A tyrosine on one helix of the target, a PadR-like transcriptional regulator from Clostridia, lies at the heart of the site, with several side chains of a 71-residue minibinder gathered around it. All structures here are computed, and every effect on binding is a prediction rather than a measurement.

Target sequence: MFSKDIIKGNMNLIVLSSLIDGEKYGYEITKVVQNLTEGAIQLKEGSLYPTLHKLEKDKLIEGYWVQQDPGKPSRKYYRITDEGIKTVEQEKQRWKFYINVMGRVIYGDPNT

Starting binder: DDEEIRDQFFEVYFEEDIEEFAEIARYYKKEKGAEFVREVVDYILAAAEENGFEIFDEEELRKFVEEVLNE

This is the structural model for those sequences.
């Protein structure tokens, strides 16, 4: 039940976080996020791949091709870099701040 | 499964590798049929328009894929 705008604004953090525990190709990223959120977030290729390309360009992830069985097409796997991990930790703190600030507006600040 | 296959086409589409796109089109024509490949191309191009990007020209990609499917 998330707005498309909220998901778009957090795509980098969603994708980077999905790669913390190991490398994945694009389809696996979508399934991991879908499973973790019990279907609340369903990443589409049209949003996912532009995000992956931006993250790779920014060197927060790195991509490499893995040959499947002979004759089968290869798949591109993505691995989070050390800089990507640092970015996730920074974004976690920004997210905490965001929740606090927005909560004051939405629910009122009991101490103002 | 079909979602994974569509994702693979999208992956190659975004890498701008038309030769690899042709190879996976030939492979999945044999595995799933030509109409399945056409449906995947439709899906990609619809997503491209919806998200405001165009890696390959729509008419050129459709023409290219039809040539591959009719080899």
């Amino acid at each position: 039940m998330f707005s498309k705008d909220i998901i778009k604004g957090n795509m980098n953090l969603i994708v980077l976080s999905s790669l913390i525990d190991g490398e994945k190709y694009g389809y696996e990223i979508t399934k991991v996020v879908q499973n973790l959120t019990e279907g609340a977030i369903q990443l589409k290729e049209g949003s996912l791949y532009p995000t992956l390309h931006k993250l790779e360009k920014d060197k927060l992830i790195e991509g490499y091709w893995v040959q499947q069985d002979p004759g089968k097409p290869s798949r591109k796997y993505y691995r989070i870099t050390d800089e990507g991990i640092k970015t996730v930790e920074q974004e976690k703190q920004r997210w905490k701040f965001y929740i606090n600030v927005m909560g004051r507006v939405i629910y009122g600040d009991p101490n103002t | 499964d079909d979602e994974e296959i569509r994702d693979q086409f999208f992956e190659v589409y975004f890498e701008e590798d038309i030769e690899e796109f042709a190879e996976i089109a030939r492979y999945y024509k044999k595995e799933k049929g030509a109409e399945f490949v056409r449906e995947v191309v439709d899906y990609i191009l619809a997503a491209a328009e919806e998200n405001g990007f165009e890696i390959f020209d729509e008419e050129e990609l459709r023409k290219f894929v039809e040539e591959v499917l009719n080899e």

That tyrosine is target Tyr49, and binder helix 1 meets it with Asp7, Phe10, Glu11 and Phe14. Helix 2 reaches the target loop around Pro73, while helix 3 and the loop after it face target Glu45, Gly46 and Pro50.

## Mutant 1: Phe10Tyr

Phe10Tyr weakens predicted binding relative to the starting design. Either ring at this helix 1 position lies against target Glu45, Gly46 and Tyr49, but in the mutant, binder Glu11 no longer rests on target Arg75, nor binder Phe53 on target Gly46. The added hydroxyl may fit this patch poorly and shift the neighboring side chains. Phe10 stays.

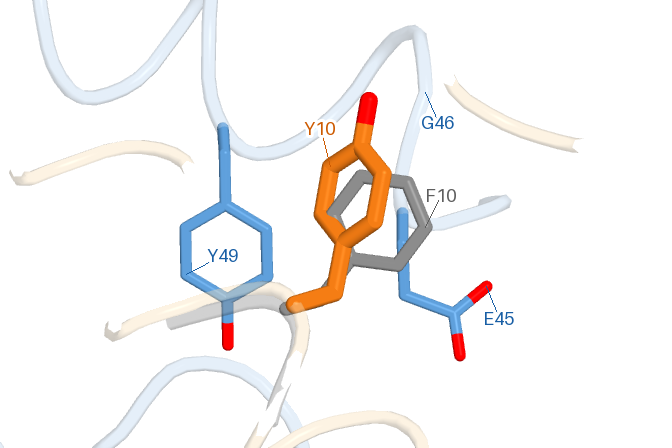
Phe10Tyr, with the old side chain in gray, the new one in orange, and target Glu45, Gly46 and Tyr49 in blue. The close-ups each come from a single predicted structure, whose polar contacts are dashed; some don't hold up in repeat predictions, and the text doesn't count them.

## Mutant 2: Phe10Asn/Phe53Leu

If we introduce Phe10Asn/Phe53Leu, we see looser predicted binding. The small, polar Asn10 keeps target Glu45 and Tyr49 but loses Gly46. In the binder loop, Leu53 only grazes target Pro50, where phenylalanine covers both Gly46 and Pro50, and binder Phe14 also leaves target His53. Thinner nonpolar coverage is a likely cause, and the pair is dropped.

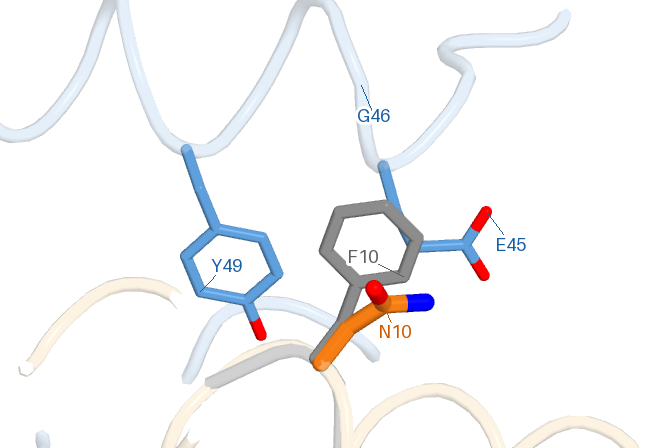
Phe10Asn beside target Glu45, Gly46 and Tyr49.

## Mutant 3: Ile55Phe

Ile55Phe yields a binder expected to grip the target about as firmly as the best design so far. Neither side chain at this loop position makes lasting contact with the target, so the ring appears to have nothing to add. The swap is not kept.

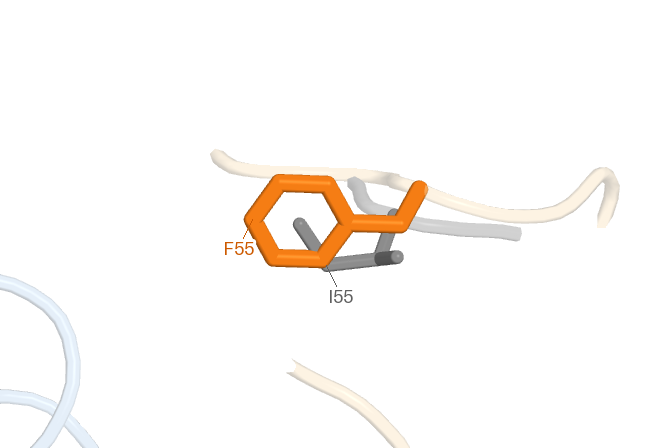
Ile55Phe, with no target residue near enough to draw.

## Mutant 4: Glu11Trp/Phe53Leu

For Glu11Trp/Phe53Leu, predicted binding deteriorates sharply, and the mutant cannot be placed reliably on the target. Before the swap, Glu11 forms a salt bridge with target Arg75 and a hydrogen bond to the Lys76 backbone, while Phe53 covers target Gly46 and Pro50. Replacing a well-connected acid with a bulky indole plausibly disrupts the fit, but there are no dependable new contacts to confirm this. Both swaps are discarded.

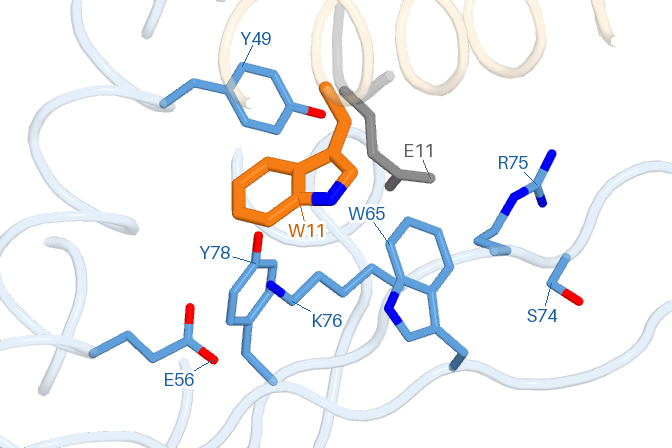
Glu11Trp among target residues including Tyr49, Trp65, Arg75 and Lys76.

## Mutant 5: Asp7Glu/Phe14His

Asp7Glu/Phe14His weakens modeled binding. The longer Glu7 still bonds to the backbone of target Tyr27, but gives up aspartate's hydrogen bond to Tyr49 and its salt bridge with Arg75. His14 retains target Tyr49 and Tyr49's helical neighbor His53, but loses Pro50. Either the acid's extra reach or the smaller, more polar ring could be responsible, and neither is carried forward.

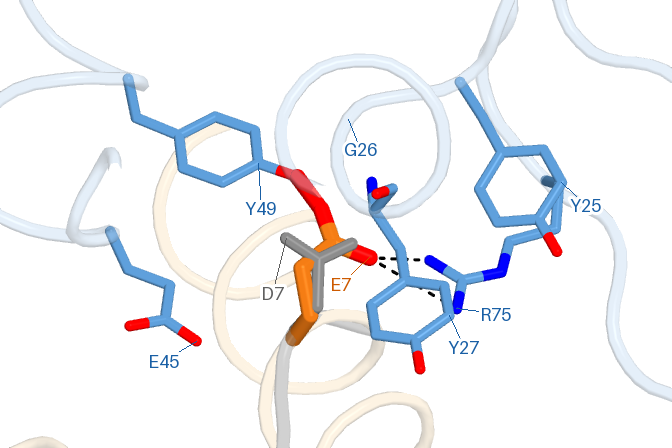
Asp7Glu with nearby target Tyr27, Glu45, Tyr49 and Arg75.

## Mutant 6: Asn51Tyr/Phe53Met

With Asn51Tyr/Phe53Met introduced, predicted binding holds roughly steady. Tyr51 on helix 3 meets target Gly46 as asparagine does, and the flexible, nonpolar Met53 takes over the ring's contacts with Gly46 and Pro50. Binder Glu11 loses its packing against target Trp65 and Arg75 and its bond to the Lys76 backbone, at no evident net cost. The starting design remains the best so far.

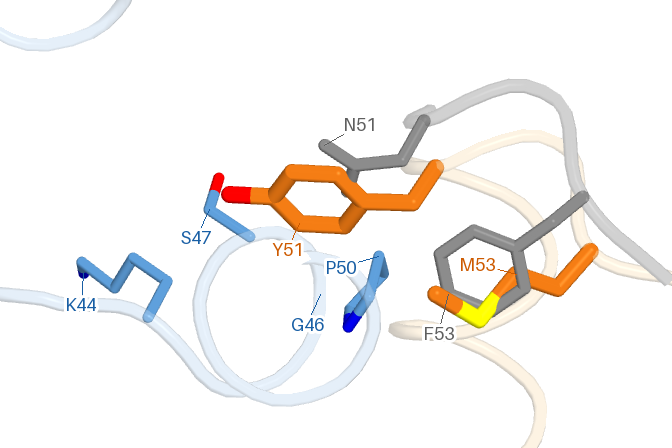
Asn51Tyr/Phe53Met near target Lys44, Gly46, Ser47 and Pro50.

## Mutant 7: Ala25Val

Ala25Val yields a binder predicted to grip more firmly, and it becomes the best design so far. Neither residue at this helix 2 position has a stable target contact, so the effect appears indirect. Binder Arg6 gains a salt bridge with target Glu45, binder Glu15 moves clear of the like-charged target Glu56, and binder Tyr43 stops leaning on Glu45. The larger valine may adjust how the binder's helices sit together.

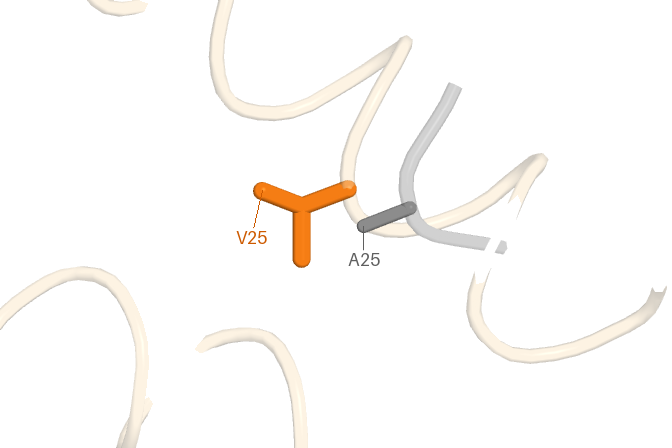
Ala25Val, with no target residue within drawing range.

## Mutant 8: Glu35Asp

For Glu35Asp, computed binding is essentially unchanged from that of the Val25 design. Both acids sit on helix 3 without engaging the target. The salt bridge from binder Arg6 to target Glu45 disappears, which suggests that it is not the main source of the preceding gain. Glu35 stays.

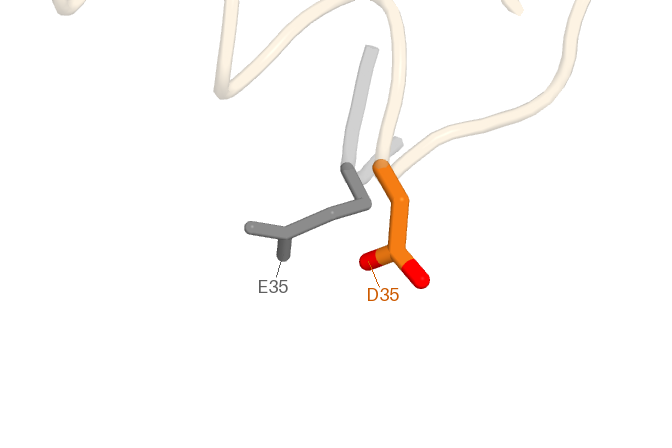
Glu35Asp, too far from the target for any of its residues to appear.

## Mutant 9: Gln8Asn/Phe14His

Gln8Asn/Phe14His is predicted to weaken binding. On helix 1, Gln8 bonds to the backbone of target Pro73 and Ser74, whereas the shorter Asn8 keeps only the Ser74 bond. His14 stays on target Tyr49 but again loses Pro50, and smaller contacts shift elsewhere. The repeat hints that phenylalanine suits position 14 better, although histidine is accompanied by another swap both times. The pair is dropped.

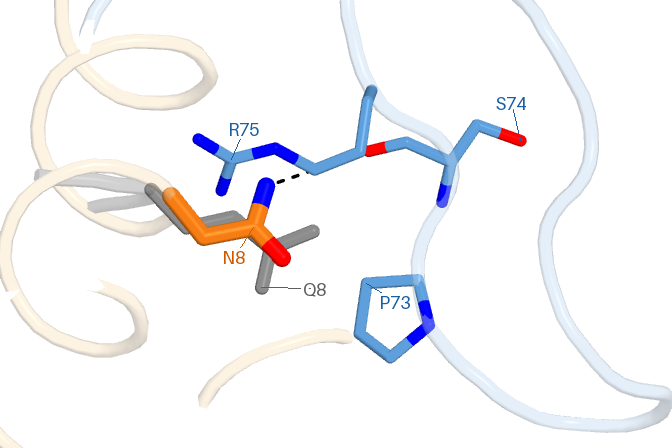
Gln8Asn against target Pro73, Ser74 and Arg75.

## Mutant 10: Gln8Phe/Glu20Arg

If we introduce Gln8Phe/Glu20Arg, we see tighter predicted binding, and both swaps join Val25. Phe8 gives up glutamine's hydrogen bonds and lies against target Pro73 and Arg75, both common partners for an aromatic ring. Arg20 on helix 2 reaches target Trp65, which glutamate does not.

Elsewhere, binder Glu3 gains a hydrogen bond to target Tyr27, Glu4 a salt bridge with target Arg75, and Phe10 a contact with target Gly46, while the Arg6 bridge and some Glu11 packing are lost. Broader coverage may explain the gain, but the credit cannot be divided between the swaps.

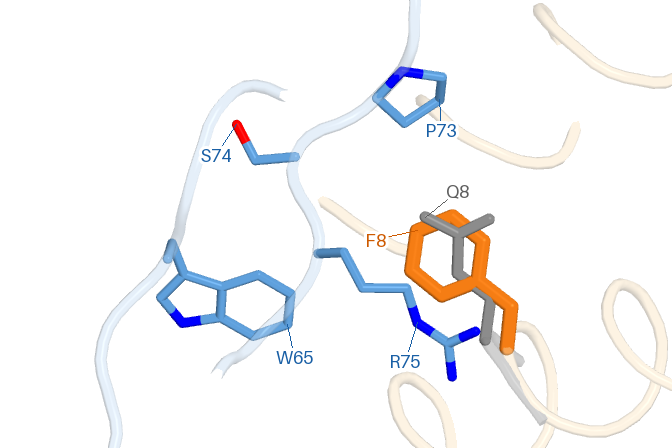
Gln8Phe with target Trp65, Pro73, Ser74 and Arg75.

## Mutant 11: Asp1Gly/Asn51Lys

Asp1Gly/Asn51Lys gives a binder expected to hold the target far less firmly than the best design so far. Gly1 loses the hydrogen bond from the binder's N-terminal residue to target Tyr27. Lys51 merely brushes target Gly46 and Ser47, where asparagine rests on Gly46. Binder Phe10, Phe14 and Tyr43 each lose some packing while Asp7 and Glu11 gain some, suggesting that the binder has shifted. Neither swap is kept.

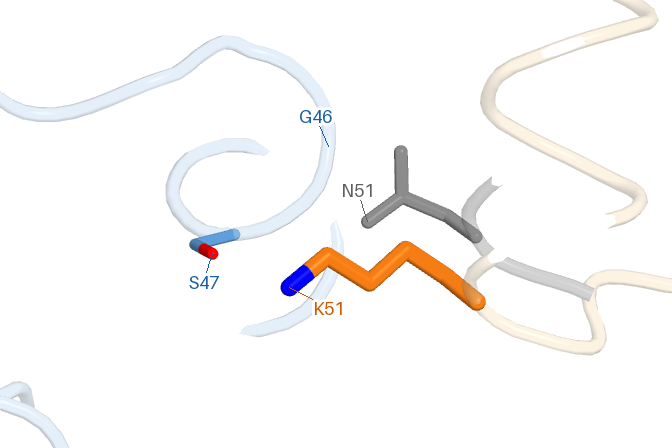
Asn51Lys beside target Gly46 and Ser47.

## Mutant 12: Glu11Lys/Tyr43Lys

With Glu11Lys/Tyr43Lys, predicted binding deteriorates severely, and no trustworthy bound arrangement emerges. In the best design so far, Glu11 pairs with target Arg75 and bonds to Tyr78, while Tyr43 on helix 3 bonds to target Glu45. Lys11 would bring positive charge toward target Arg75 and Lys76, so repulsion is plausible, though losing Tyr43 may also matter. Both swaps are discarded.

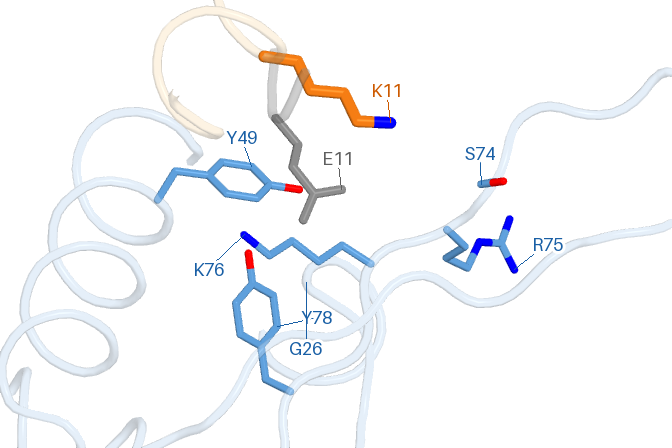
Glu11Lys amid target residues including Tyr49, Arg75, Lys76 and Tyr78.

## Mutant 13: Asp7Asn/Phe10Leu

Asp7Asn/Phe10Leu weakens computed binding. Neutral Asn7 turns a like-charge encounter with target Glu45 into a hydrogen bond, but forfeits the salt bridge to Arg75. Leu10 touches only target Glu45, leaving Gly46 and Tyr49. Binder Glu11 also loses its Arg75 bridge, and Asp1 its bond to target Tyr27. These losses seem to outweigh the relieved repulsion, and the pair is dropped.

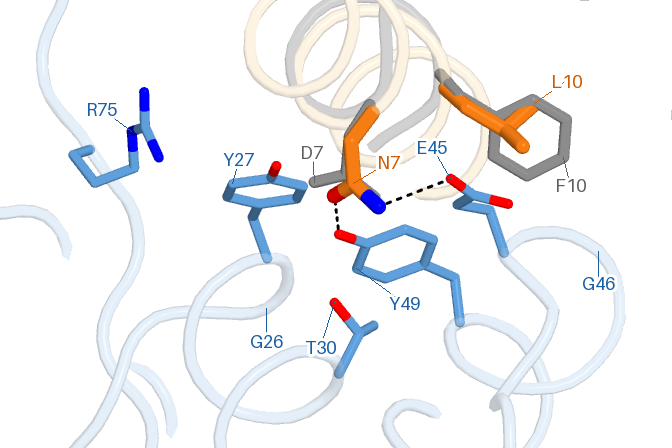
Asp7Asn/Phe10Leu facing target Tyr27, Glu45, Gly46, Tyr49 and Arg75.

## Mutant 14: Glu3Leu/Glu23Tyr

Introducing Glu3Leu/Glu23Tyr leads to looser modeled binding. Near the start of helix 1, Glu3 bonds to target Tyr27 and pairs with Lys31, and a leucine side chain can do neither. Tyr23 on helix 2 keeps target Pro73 and adds a bond to the Gly71 backbone. Binder Arg6 regains its salt bridge as Glu4 loses its own. The missing polar contacts probably dominate, and neither swap is retained.

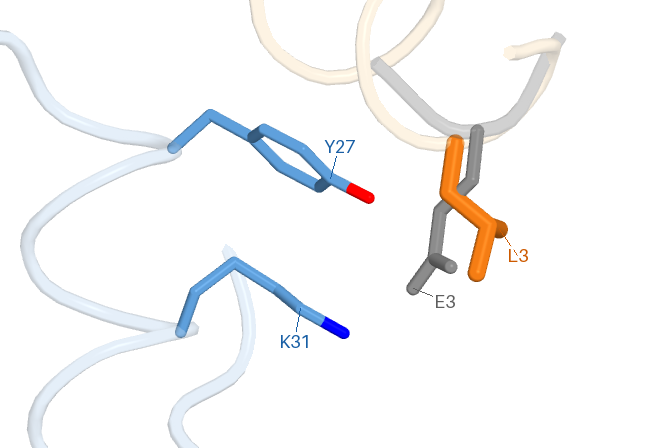
Glu3Leu next to target Tyr27 and Lys31.

## Mutant 15: Glu16Lys/Ile24Leu

Glu16Lys/Ile24Leu yields a binder predicted to grip more firmly, and both swaps are carried forward. Loop position 16 has no stable target contact before or after, and Leu24 on helix 2 meets target Pro73 just as isoleucine does. Binder Asp7 and Glu11 even lose their salt bridges with target Arg75. The contacts do not explain this gain.

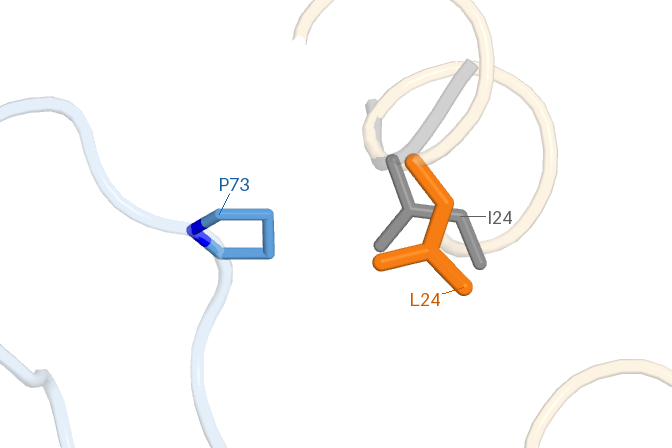
Ile24Leu against target Pro73.

## Mutant 16: Phe53Leu

For Phe53Leu alone, predicted binding stays about level with the best design so far. Leucine covers target Gly46 and Pro50 as the ring does, so a smaller nonpolar side chain seems sufficient. This points toward the partner swaps as the trouble in mutants 2 and 4, although those are built on an earlier design. Phe53 stays.

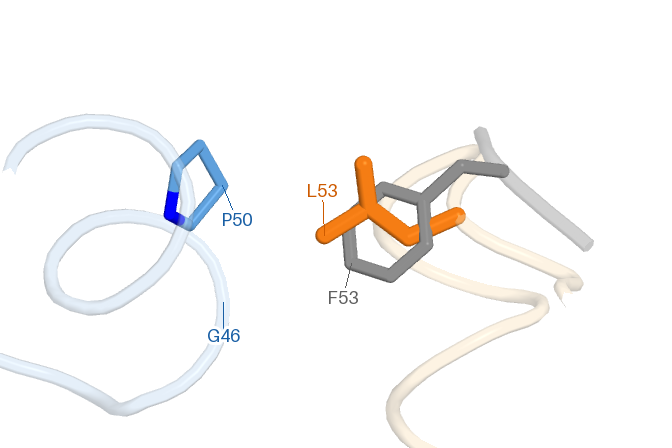
Phe53Leu beside target Gly46 and Pro50.

## Mutant 17: Glu11Phe/Phe53Met

Glu11Phe/Phe53Met greatly weakens predicted binding. Phe11 lies against target Tyr49, Trp65 and Lys76 but cannot make glutamate's hydrogen bond to Tyr78. Met53 loses target Pro50, binder Phe10 leaves target Gly46, and binder Glu15 stops resting on target Lys76. Since Met53 is tolerated in mutant 6, replacing the acid is the likelier cause. The pair is discarded.

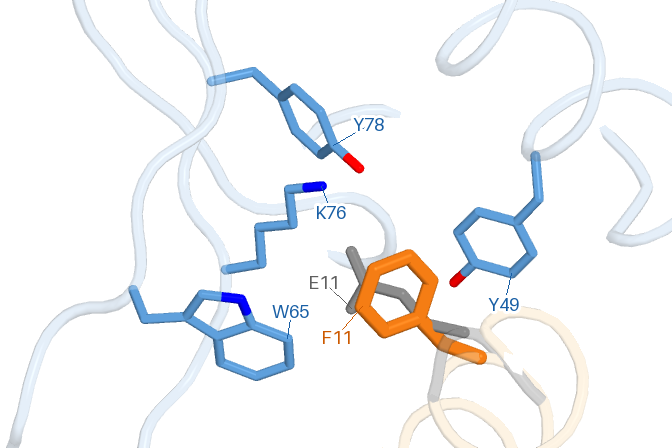
Glu11Phe among target Tyr49, Trp65, Lys76 and Tyr78.

## The resulting design

The best design overall carries Gln8Phe/Glu16Lys/Glu20Arg/Ile24Leu/Ala25Val. It is predicted to bind far better than the starting design, and its interface is modeled with confidence.

Final binder: DDEEIRDFFFEVYFEKDIERFAELVRYYKKEKGAEFVREVVDYILAAAEENGFEIFDEEELRKFVEEVLNE

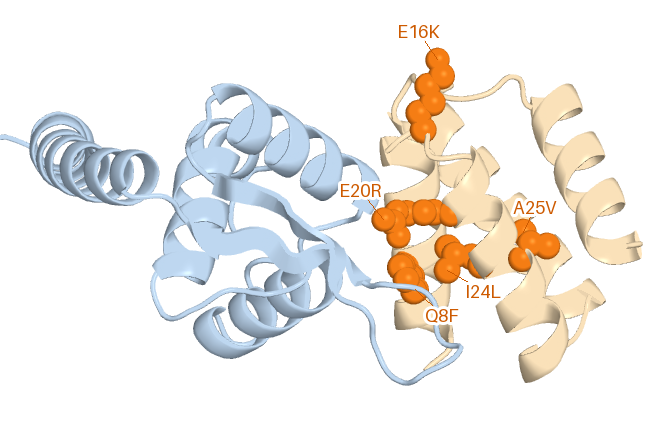
The final complex, with the target in pale blue, the binder in pale orange, and side chains that differ from the start as orange spheres.

## What the target wants from a binder

The predictions favor a helix 1 that combines acids with aromatic rings. Glu3 engages target Tyr27 and Lys31, Glu4 engages target Tyr25 and Arg75, Asp7 bonds to target Tyr49, and Glu11 bonds to target Tyr78. Phe10 and Phe14 cover the target helix around Gly46, Tyr49 and Pro50.

Around this core, the models favor Phe8 and Arg20 together, reaching target Pro73, Arg75 and Trp65. They also favor Val25 and the Lys16/Leu24 pair, for less clear reasons. Position 53 accepts several nonpolar side chains, and the swaps tried at positions 35 and 55 make little difference.

The predictions argue most strongly against an aromatic or positive residue at position 11, and against Asp1Gly/Asn51Lys. They also disfavor replacing Phe10, lengthening or neutralizing Asp7, and placing histidine at position 14 or leucine at position 3. Among these warnings, only Phe10Tyr is tested alone, and the rest are inferred from paired swaps.